# Mutating a minibinder against endodeoxyribonuclease RusA

The target was endodeoxyribonuclease RusA.

Target sequence: MTYAGEVRGQGRPRFARSGHAYKDAASRAYEERLAQCWVEQSGACFDGPVRVSVSVWRHLPRSKPKGVTEEPDTLKPDADNIAKAVLDALNGVAWRDDSQVVALSVRKFPRRRVPTDTDILYVVVESEEL

Starting binder sequence: DRLLLLHFQNFINLLERFGPENAGLVIAPIIEFLDVPLNEANSEAGKEAKKKFEEMKEKVKKEKDPEKAARIMIEYLKEMAEIAERYIRRSQ

Co-folded model of the target and the binder:
Amino acid sequence: MTYAGEVRGQGRPRFARSGHAYKDAASRAYEERLAQCWVEQSGACFDGPVRVSVSVWRHLPRSKPKGVTEEPDTLKPDADNIAKAVLDALNGVAWRDDSQVVALSVRKFPRRRVPTDTDILYVVVESEEL
Amino acid sequence: DRLLLLHFQNFINLLERFGPENAGLVIAPIIEFLDVPLNEANSEAGKEAKKKFEEMKEKVKKEKDPEKAARIMIEYLKEMAEIAERYIRRSQ
Repeated sequence: MTYAGEVRGQGRPRFARSGHAYKDAASRAYEERLAQCWVEQSGACFDGPVRVSVSVWRHLPRSKPKGVTEEPDTLKPDADNIAKAVLDALNGVAWRDDSQVVALSVRKFPRRRVPTDTDILYVVVESEEL
Repeated sequence: DRLLLLHFQNFINLLERFGPENAGLVIAPIIEFLDVPLNEANSEAGKEAKKKFEEMKEKVKKEKDPEKAARIMIEYLKEMAEIAERYIRRSQ
């Protein structure tokens, strides 16, 4: 699955007046976009153990000096929060339950200046053969 | 070999879905991603595909027009996919 747009990390939980944790609308909308992307491109729902690989390319902020064309992605969102959002989005879509994910790798590649301020997310799901 | 083929096909599709104006967004990401699996590949398919990948990098670096660079990349990715497919068929 390849996603182009704004790459987000999992946001901080919000709390209802009852004290229950809940996910905000922007986080839900992002997860829906990721799930739709998976259905359109891969559509598979894995029944057994899977390995998940997440690769991210974020754009350079426009505030960076124009002489800077790339830099390591050492700013938020953190790699683990990016991966968590992917896992939450694909739970019940690419697999039935997150417990099926037996390996997870995440890499934030260098940020680059791009004309459209577009991020790239590349997600690979492989069956763990036994 | 099957994972390499999946990457090659996914990146062909990515390049084709992006119009000419957006092709530059994905050229460097594709190269950066593929460097690791192709350098770590020990299979005959991986070694053969790596040779094509190195040729692709040199030609893409020389091309100043992002749209032309993307077309070069698509052609090389298709060749690498054919290499992977051929070896997969041999192992059946």

All structures and outcomes below were computed, and none was confirmed by experiment.

## Phe11Leu + Glu32Leu

In the starting binder, the first parent sequence, Phe11 lay against target Tyr122, while Glu32 hydrogen-bonded to target Trp57, touched Phe109 and formed a salt bridge with Arg112. Our calculations indicated that Phe11Leu + Glu32Leu strongly disfavored complex formation. No reliable complex emerged. Leucine cannot reproduce glutamate's polar bonds, a possible cause alongside the lost aromatic ring.

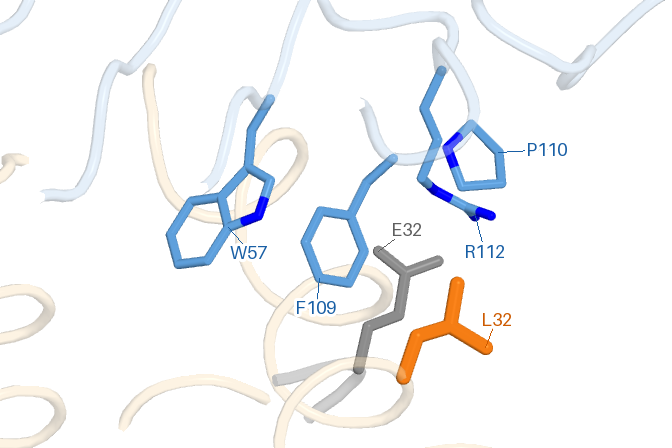
Glu32Leu, with the old side chain gray, the new one orange, and target Trp57, Phe109 and Arg112 blue. Each close-up shows one of several predicted models, with close polar atoms joined by dashes; only those that persist from model to model count as bonds in the text.

## His7Asn + Glu32Ile

Binder His7, on helix 1, packed against and hydrogen-bonded to target Tyr122; Glu32, on helix 2, linked target Trp57 and Arg112. We evaluated His7Asn + Glu32Ile, and predicted binding was far weaker than for the parent sequence. Asn7 kept the hydrogen bond without the packing, and Ile32 touched only target Phe109. Either loss could have mattered.

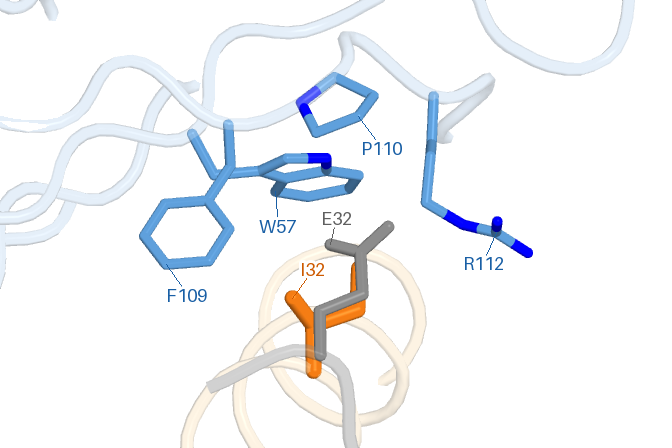
Glu32Ile beside target Trp57, Phe109 and Arg112.

## His7Asn + Phe11Trp + Glu32Leu + Phe33Ile

Binder His7, Phe11 and Phe33 surrounded target Tyr122, and both Glu32 and Phe33 met target Trp57. Were the binder to take on these mutations, the predicted result would be a large loss of binding. The binder could not be placed with confidence, perhaps because its contacts with both aromatic residues were disturbed at once.

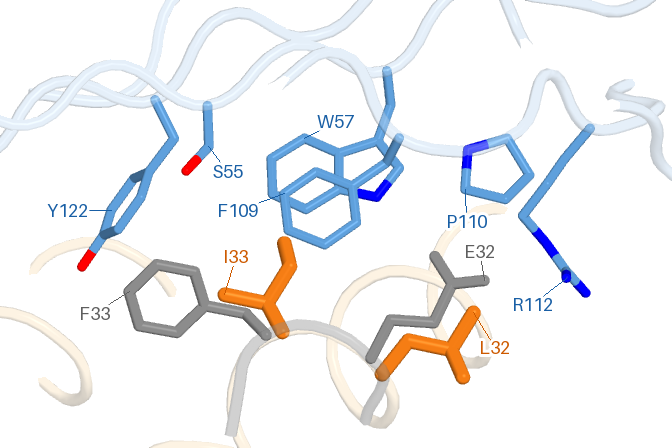
Glu32Leu + Phe33Ile near target Trp57, Phe109, Arg112 and Tyr122.

## Phe18Asp + Glu32Arg

Binder Phe18 rested on target Ala4 and Ile120. Glu32 paired with target Arg112 but also sat near the like-charged target Glu70. In the Phe18Asp + Glu32Arg variant, the binder's modelled hold was weaker. Asp18 made no lasting contact, while Arg32 formed a salt bridge with target Glu70 and touched Phe109 and Pro110. That pairing, and a new backbone hydrogen bond from binder Leu25 to target Arg112, apparently failed to offset the contacts given up.

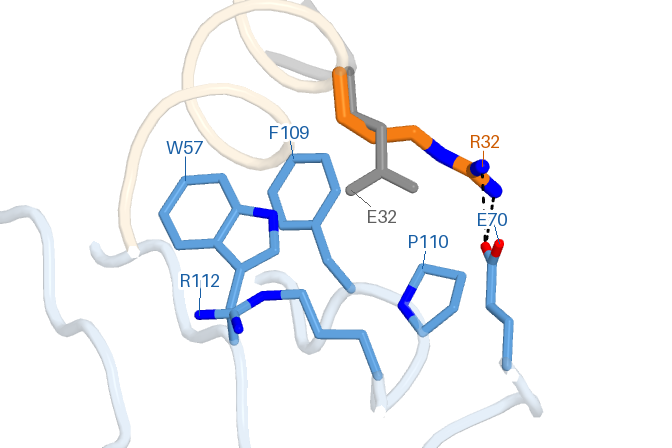
Glu32Arg among target Trp57, Glu70, Phe109 and Arg112.

## Ala28Gln + Val36Glu + Ala41Ser + Pro66Val

On binder helix 2, Ala28 touched target Arg112 and Val36 grazed target Arg107. Binder Ala41, in a loop, and Pro66, on helix 4, had no steady target partners. After these mutations, the binder was predicted to hold on more tightly, and it became the parent sequence.

Gln28 stayed against target Arg112, and Glu36 formed a salt bridge with target Arg107. Ser41 and Val66 remained out of contact, and binder Phe18 left target Ile120. Better reach toward Arg107 plausibly helped, although no mutation was tested alone.

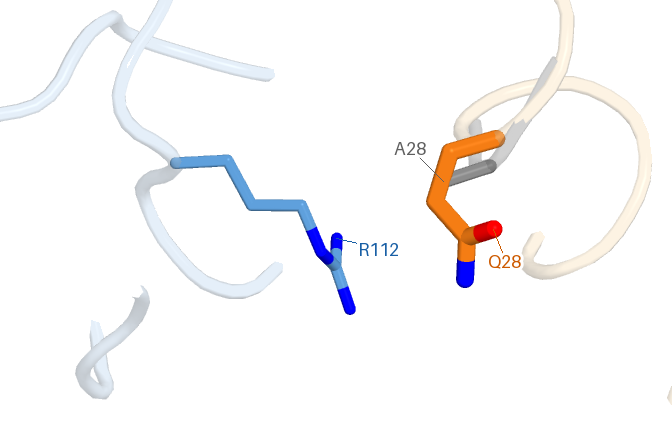
Ala28Gln beside target Arg112.

## Asn10Glu + Phe33Leu

Binder Asn10 hydrogen-bonded to target Tyr122, and Phe33 nestled among target Ser55, Trp57, Phe109 and Tyr122. Our calculations indicated that Asn10Glu + Phe33Leu strongly disfavored association. Glu10 bonded instead to the backbone of target Met1. Leu33 lost target Ser55 and Trp57, and binder Glu32 lost its own bond to Trp57, suggesting that leucine filled this site too poorly to support its neighbor.

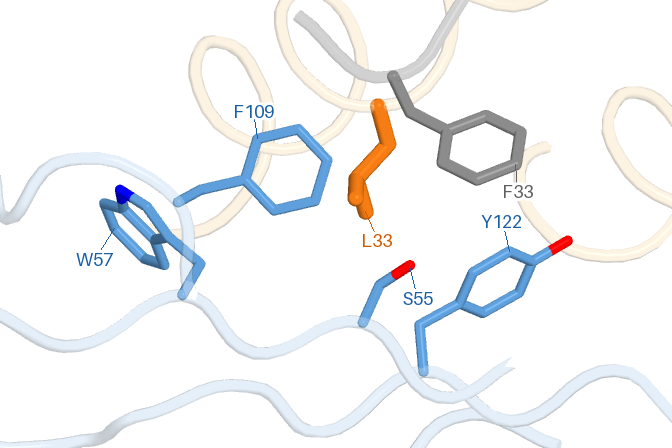
Phe33Leu among target Ser55, Trp57, Phe109 and Tyr122.

## Leu25Ile + Val26Ile + Glu32Asn + Glu36Pro

Binder Leu25 and Val26 touched target Thr118 and Ile120, respectively, while Glu32 and Glu36 paired with target Arg112 and Arg107. On evaluation, this variant was expected to bind much more weakly than the parent sequence. Both isoleucines maintained packing, but Asn32 only skimmed the target and Pro36 lost contact. The missing salt bridges were a likely cost, and proline may also have distorted helix 2.

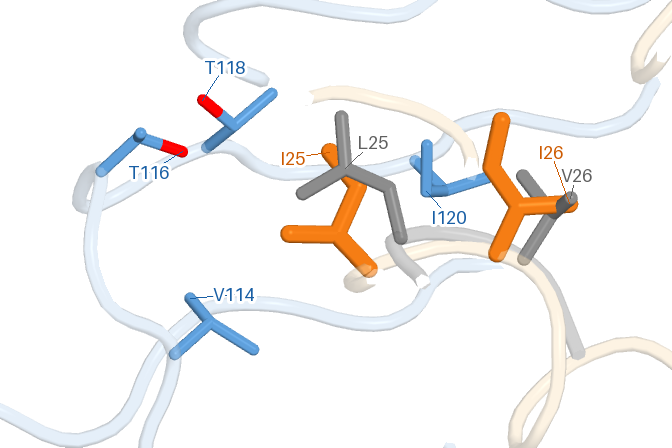
Leu25Ile + Val26Ile near target Val114, Thr118 and Ile120.

## Arg17Ala + Gln28Tyr + Glu32Lys + Phe33Ala

Binder Arg17 touched target Gln41, Gln28 and Glu32 engaged target Arg112, and Phe33 sat within the target's aromatic cluster. Adopting all four mutations would, by prediction, sharply reduce binding. The model found no dependable arrangement. Lysine may have repelled Arg112, while alanine probably left a gap where the ring had been.

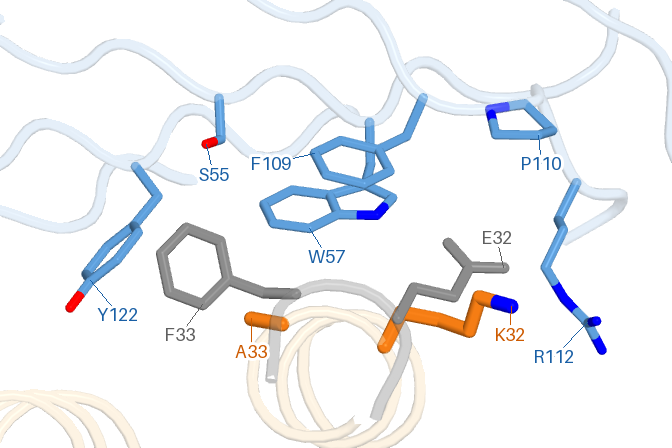
Glu32Lys + Phe33Ala near target Trp57, Phe109, Arg112 and Tyr122.

## Arg17Leu + Pro29Tyr + Glu32Leu + Glu36Trp

Binder Arg17 met target Gln41, Pro29 lay on target Trp57, and Glu32 and Glu36 paired with the target's arginines. In this variant, the computed hold on the target was far weaker. The complex was too uncertain to assign contacts. Crowding by the larger rings and removal of both acids were plausible causes.

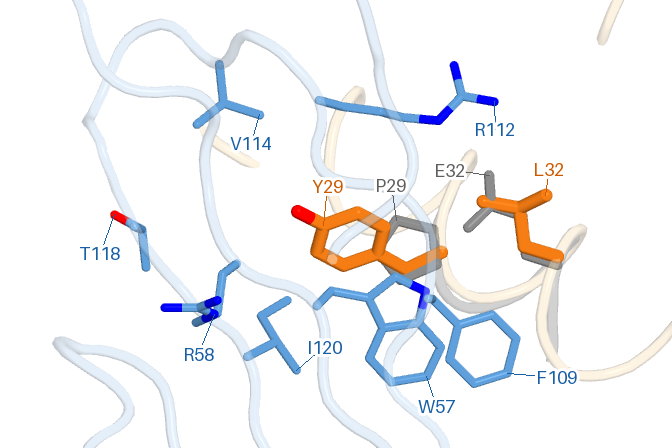
Pro29Tyr + Glu32Leu near target Trp57, Phe109, Arg112 and Ile120.

## Arg17His + Glu32Asn

Binder Arg17 leaned on target Gln41, and Glu32 bonded to target Trp57 and Arg112. After Arg17His + Glu32Asn, the modelled binder held on more loosely than the parent sequence. His17 lost contact and Asn32 retained only target Phe109, although the backbone of binder Leu25 gained a hydrogen bond to target Arg112. A neutral amide cannot form a salt bridge, which probably contributed.

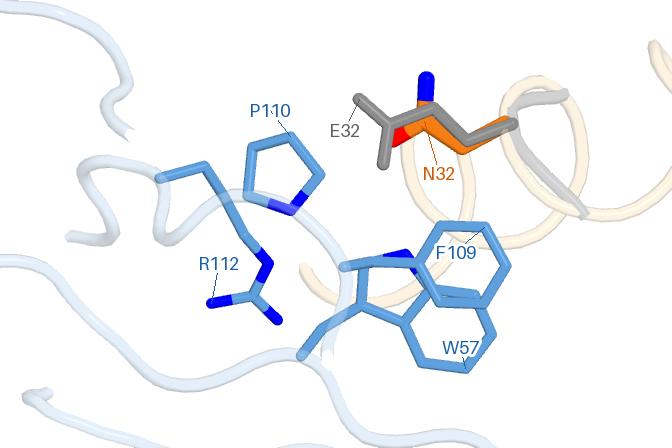
Glu32Asn beside target Trp57, Phe109 and Arg112.

## Leu25Ile + Ala70Gly

Binder Leu25 touched Thr118 in a target loop, whereas Ala70, on binder helix 4, had no steady target contact. Our calculations indicated that Leu25Ile + Ala70Gly was roughly neutral toward complex formation, and the parent sequence was retained. Ile25 kept Thr118 and added target Ile120, while Gly70 stayed out of contact. This surface seemed to accept either aliphatic shape.

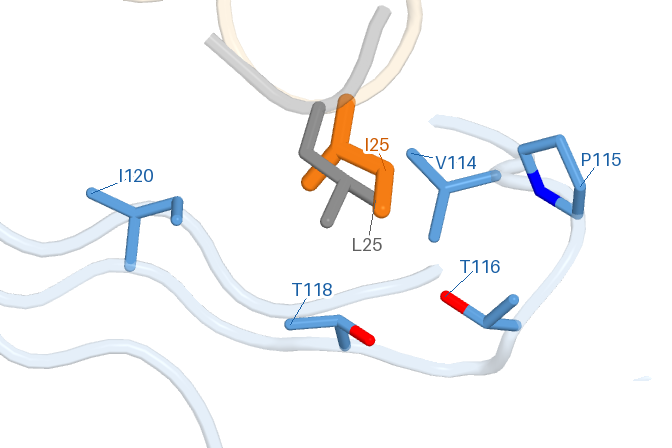
Leu25Ile near target Val114, Thr118 and Ile120.

## Leu3Asn + Asn10Ile + Pro29Phe + Glu32Asp

Binder Leu3 touched target Glu126, Asn10 bonded to target Tyr122, and Pro29 and Glu32 both met target Trp57. Were the binder to carry these mutations, a large loss of binding would be expected. Asn3 only brushed Glu126, and Ile10 lacked the hydrogen bond. Phe29 spread across target Trp57, Ile120 and Tyr122, while binder Val26 lost Ile120. Asp32 preserved the bonds to target Trp57 and Arg112, so the cause more likely lay among the other mutations.

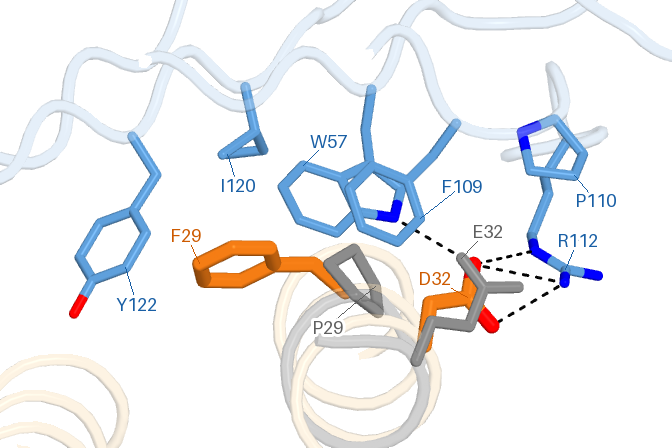
Pro29Phe + Glu32Asp near target Trp57, Arg112, Ile120 and Tyr122.

## Glu32Asp + Pro37Ala

Binder Glu32 engaged target Trp57, Phe109 and Arg112 while lying close to target Glu70; Pro37, further along binder helix 2, made no steady contact. In the Glu32Asp + Pro37Ala variant, the predicted hold was stronger, and both mutations entered the parent sequence.

Asp32 kept the hydrogen bond and salt bridge, added packing against Trp57 and was no longer close to Glu70. Binder Glu36 also reached target Phe109. The shorter acid may have eased charge repulsion while keeping its partners. Ala37 made no contact but could have steadied the helix, so credit could not be divided.

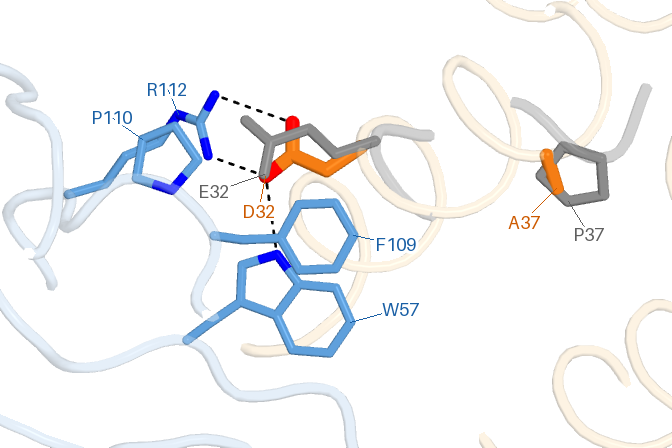
Glu32Asp + Pro37Ala with target Trp57, Phe109 and Arg112.

## Leu14Phe + Leu25Val + Val26Leu + Asp32Phe

Binder Leu14, Leu25 and Val26 touched target Thr2, Thr118 and Ile120, respectively, and Asp32 linked target Trp57 and Arg112. After these mutations, the binder was computed to hold on far more loosely. Phe14 extended over target Thr2, Tyr3, Ala4 and Ile120, and Val25 and Leu26 remained engaged, but Phe32 kept only target Phe109. Broader hydrophobic contact apparently could not replace the acid's bonds.

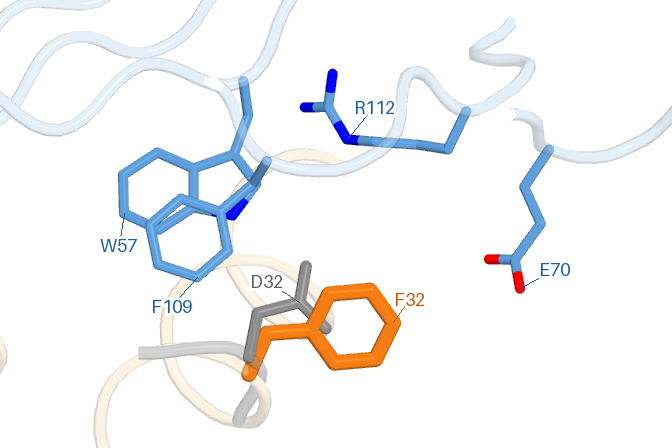
Asp32Phe among target Trp57, Glu70, Phe109 and Arg112.

## Gln28Tyr + Phe33Trp

Binder Gln28 lay along target Arg112, and Phe33 contacted target Ser55, Trp57, Phe109 and Tyr122. Our calculations indicated that Gln28Tyr + Phe33Trp disfavored complex formation. Tyr28 still touched Arg112, while Trp33 kept the aromatic partners and hydrogen-bonded to Ser55. The contacts did not explain the decline.

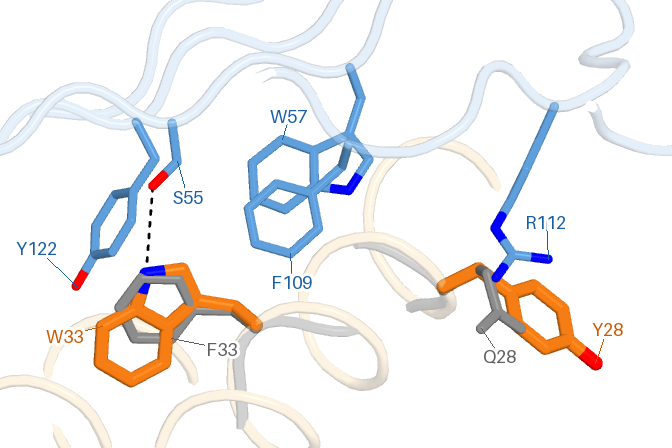
Gln28Tyr + Phe33Trp near target Ser55, Trp57, Arg112 and Tyr122.

## Phe11Met + Arg17Met + Leu25Ile + Pro29Gly

Binder Phe11, Leu25 and Pro29 rested on target Tyr122, Thr118 and Trp57, respectively, while Arg17 grazed target Glu40 and Gln41. We evaluated the combination, and its predicted binding fell far below that of the parent sequence. Met11 kept Tyr122, Met17 brushed target Thr2 and Ala4, and Ile25 shifted to target Val114. The Gly29 backbone bonded to Trp57, which lost its contacts with binder Asp32. Replacing rigid proline with flexible glycine may have changed how helix 2 sat on that ring.

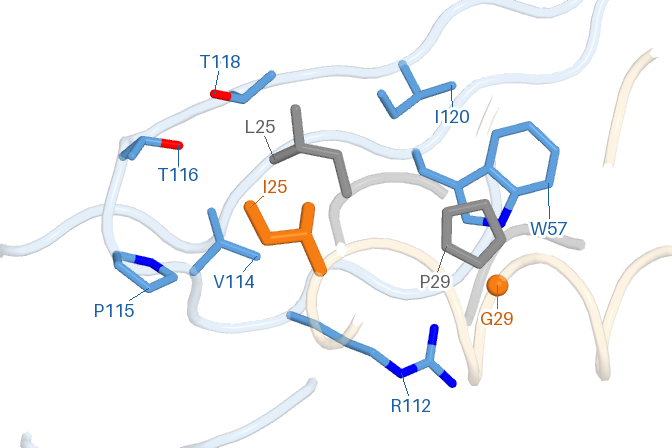
Leu25Ile + Pro29Gly near target Trp57, Val114 and Thr118.

## Asn10Gln + Glu36Leu

Binder Asn10 hydrogen-bonded to target Tyr122, and Glu36 paired with target Arg107 and touched Phe109. Taking on Asn10Gln + Glu36Leu would leave predicted binding about the same, so the parent sequence stayed. Gln10 only skimmed target Met1 and Tyr122, Leu36 packed against Arg107 and Phe109, and binder Phe33 lost Phe109. Neither polar bond appeared essential, and packing may have substituted for the salt bridge.

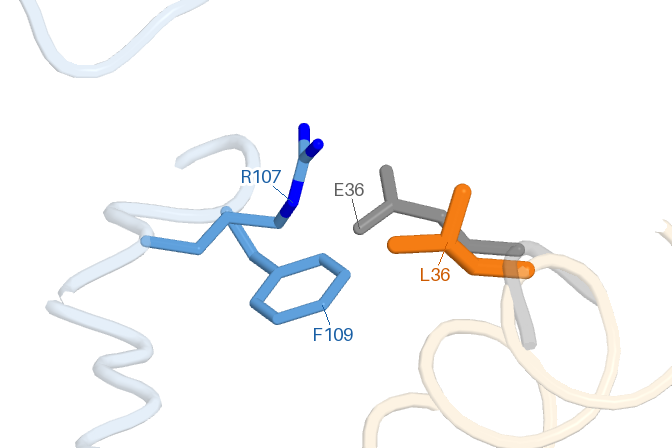
Glu36Leu beside target Arg107 and Phe109.

## His7Phe + Leu14Phe + Arg17Gln + Pro29Arg

Binder His7 bonded to target Tyr122, Leu14 touched target Thr2, Arg17 brushed target Glu40 and Gln41, and Pro29 lay on target Trp57. In this variant, the expected hold was much weaker. No trustworthy binding geometry resulted. Phenylalanine cannot make histidine's hydrogen bond, and Arg29 may have brought bulk and positive charge too near target Arg112.

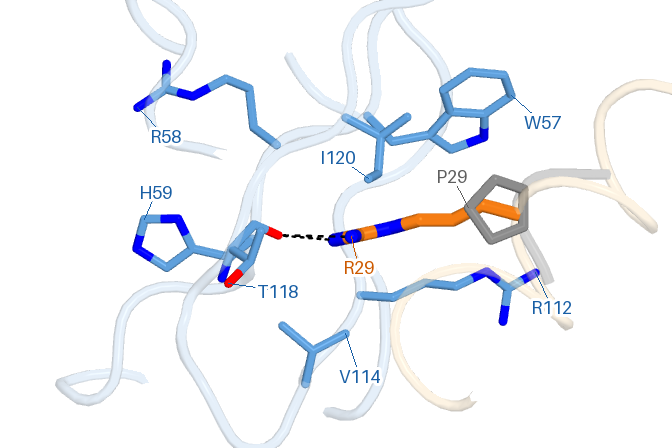
Pro29Arg near target Trp57, Arg112 and Ile120.

## Leu14Ala + Glu58Ala

Binder Leu14, on helix 1, touched Thr2 in a target strand, while Glu58, on binder helix 3, had no steady target partner. After Leu14Ala + Glu58Ala, the binder was predicted to hold on more tightly than the parent sequence, and both mutations were kept.

Ala14 still touched Thr2, and Ala58 remained out of contact. Binder Phe18 gained Thr2, and Pro29 replaced Val26 against target Ile120. The smaller residue at position 14 may have let the helices settle more favorably, though an indirect effect of Glu58Ala could not be excluded.

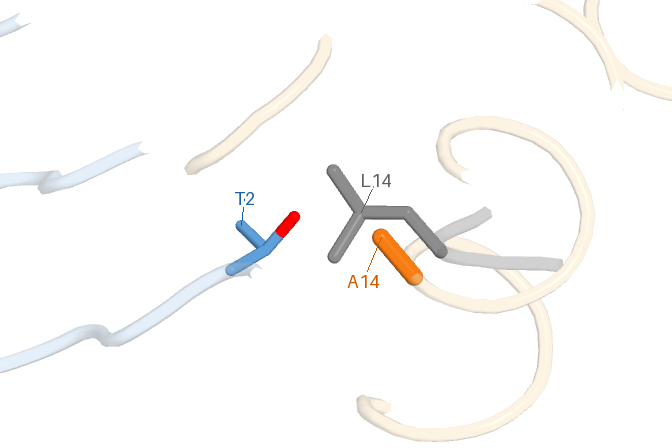
Leu14Ala beside target Thr2.

## The final design

The best design carried Leu14Ala + Ala28Gln + Glu32Asp + Val36Glu + Pro37Ala + Ala41Ser + Glu58Ala + Pro66Val. Its predicted binding was far better than that of the starting binder, and its interface was modelled with confidence.

Final binder sequence: DRLLLLHFQNFINALERFGPENAGLVIQPIIDFLDEALNESNSEAGKEAKKKFEEMKAKVKKEKDVEKAARIMIEYLKEMAEIAERYIRRSQ

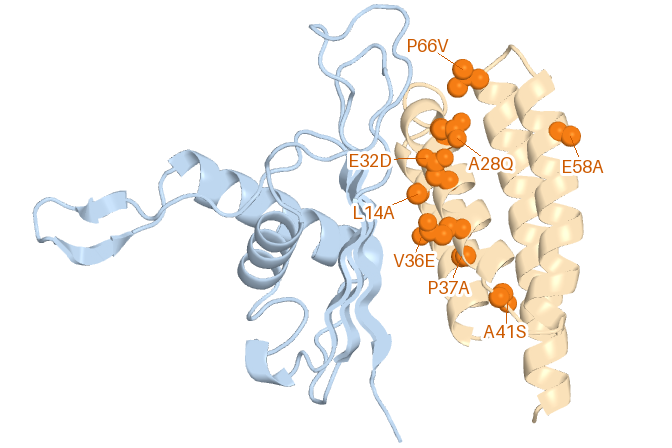
The final complex, with the target pale blue, the binder pale orange and side chains that differ from the start as orange spheres.

## What the predictions favored

The predictions favored a binder that covered target Trp57, Phe109 and Tyr122 and offered an acid to target Arg112. On binder helix 2, this meant an acid at position 32, preferably aspartate, flanked by compact Pro29 and aromatic Phe33. Every variant that removed this acid or replaced either neighbor fared worse, although each carried other mutations too. Position 36 suited a side chain long enough to reach target Arg107, either glutamate or leucine, and position 25 accepted leucine or isoleucine.

On binder helix 1, the favored designs kept hydrogen-bonding His7 and aromatic Phe11 against target Tyr122, with an amide at position 10. The best also placed small Ala14 and hydrophobic Phe18 against target Thr2. The predictions argued against neutral or positive residues at binder position 32, against bulky residues or glycine at 29, and against adding hydrophobic contact at the expense of the bonds to target Trp57 and Arg112.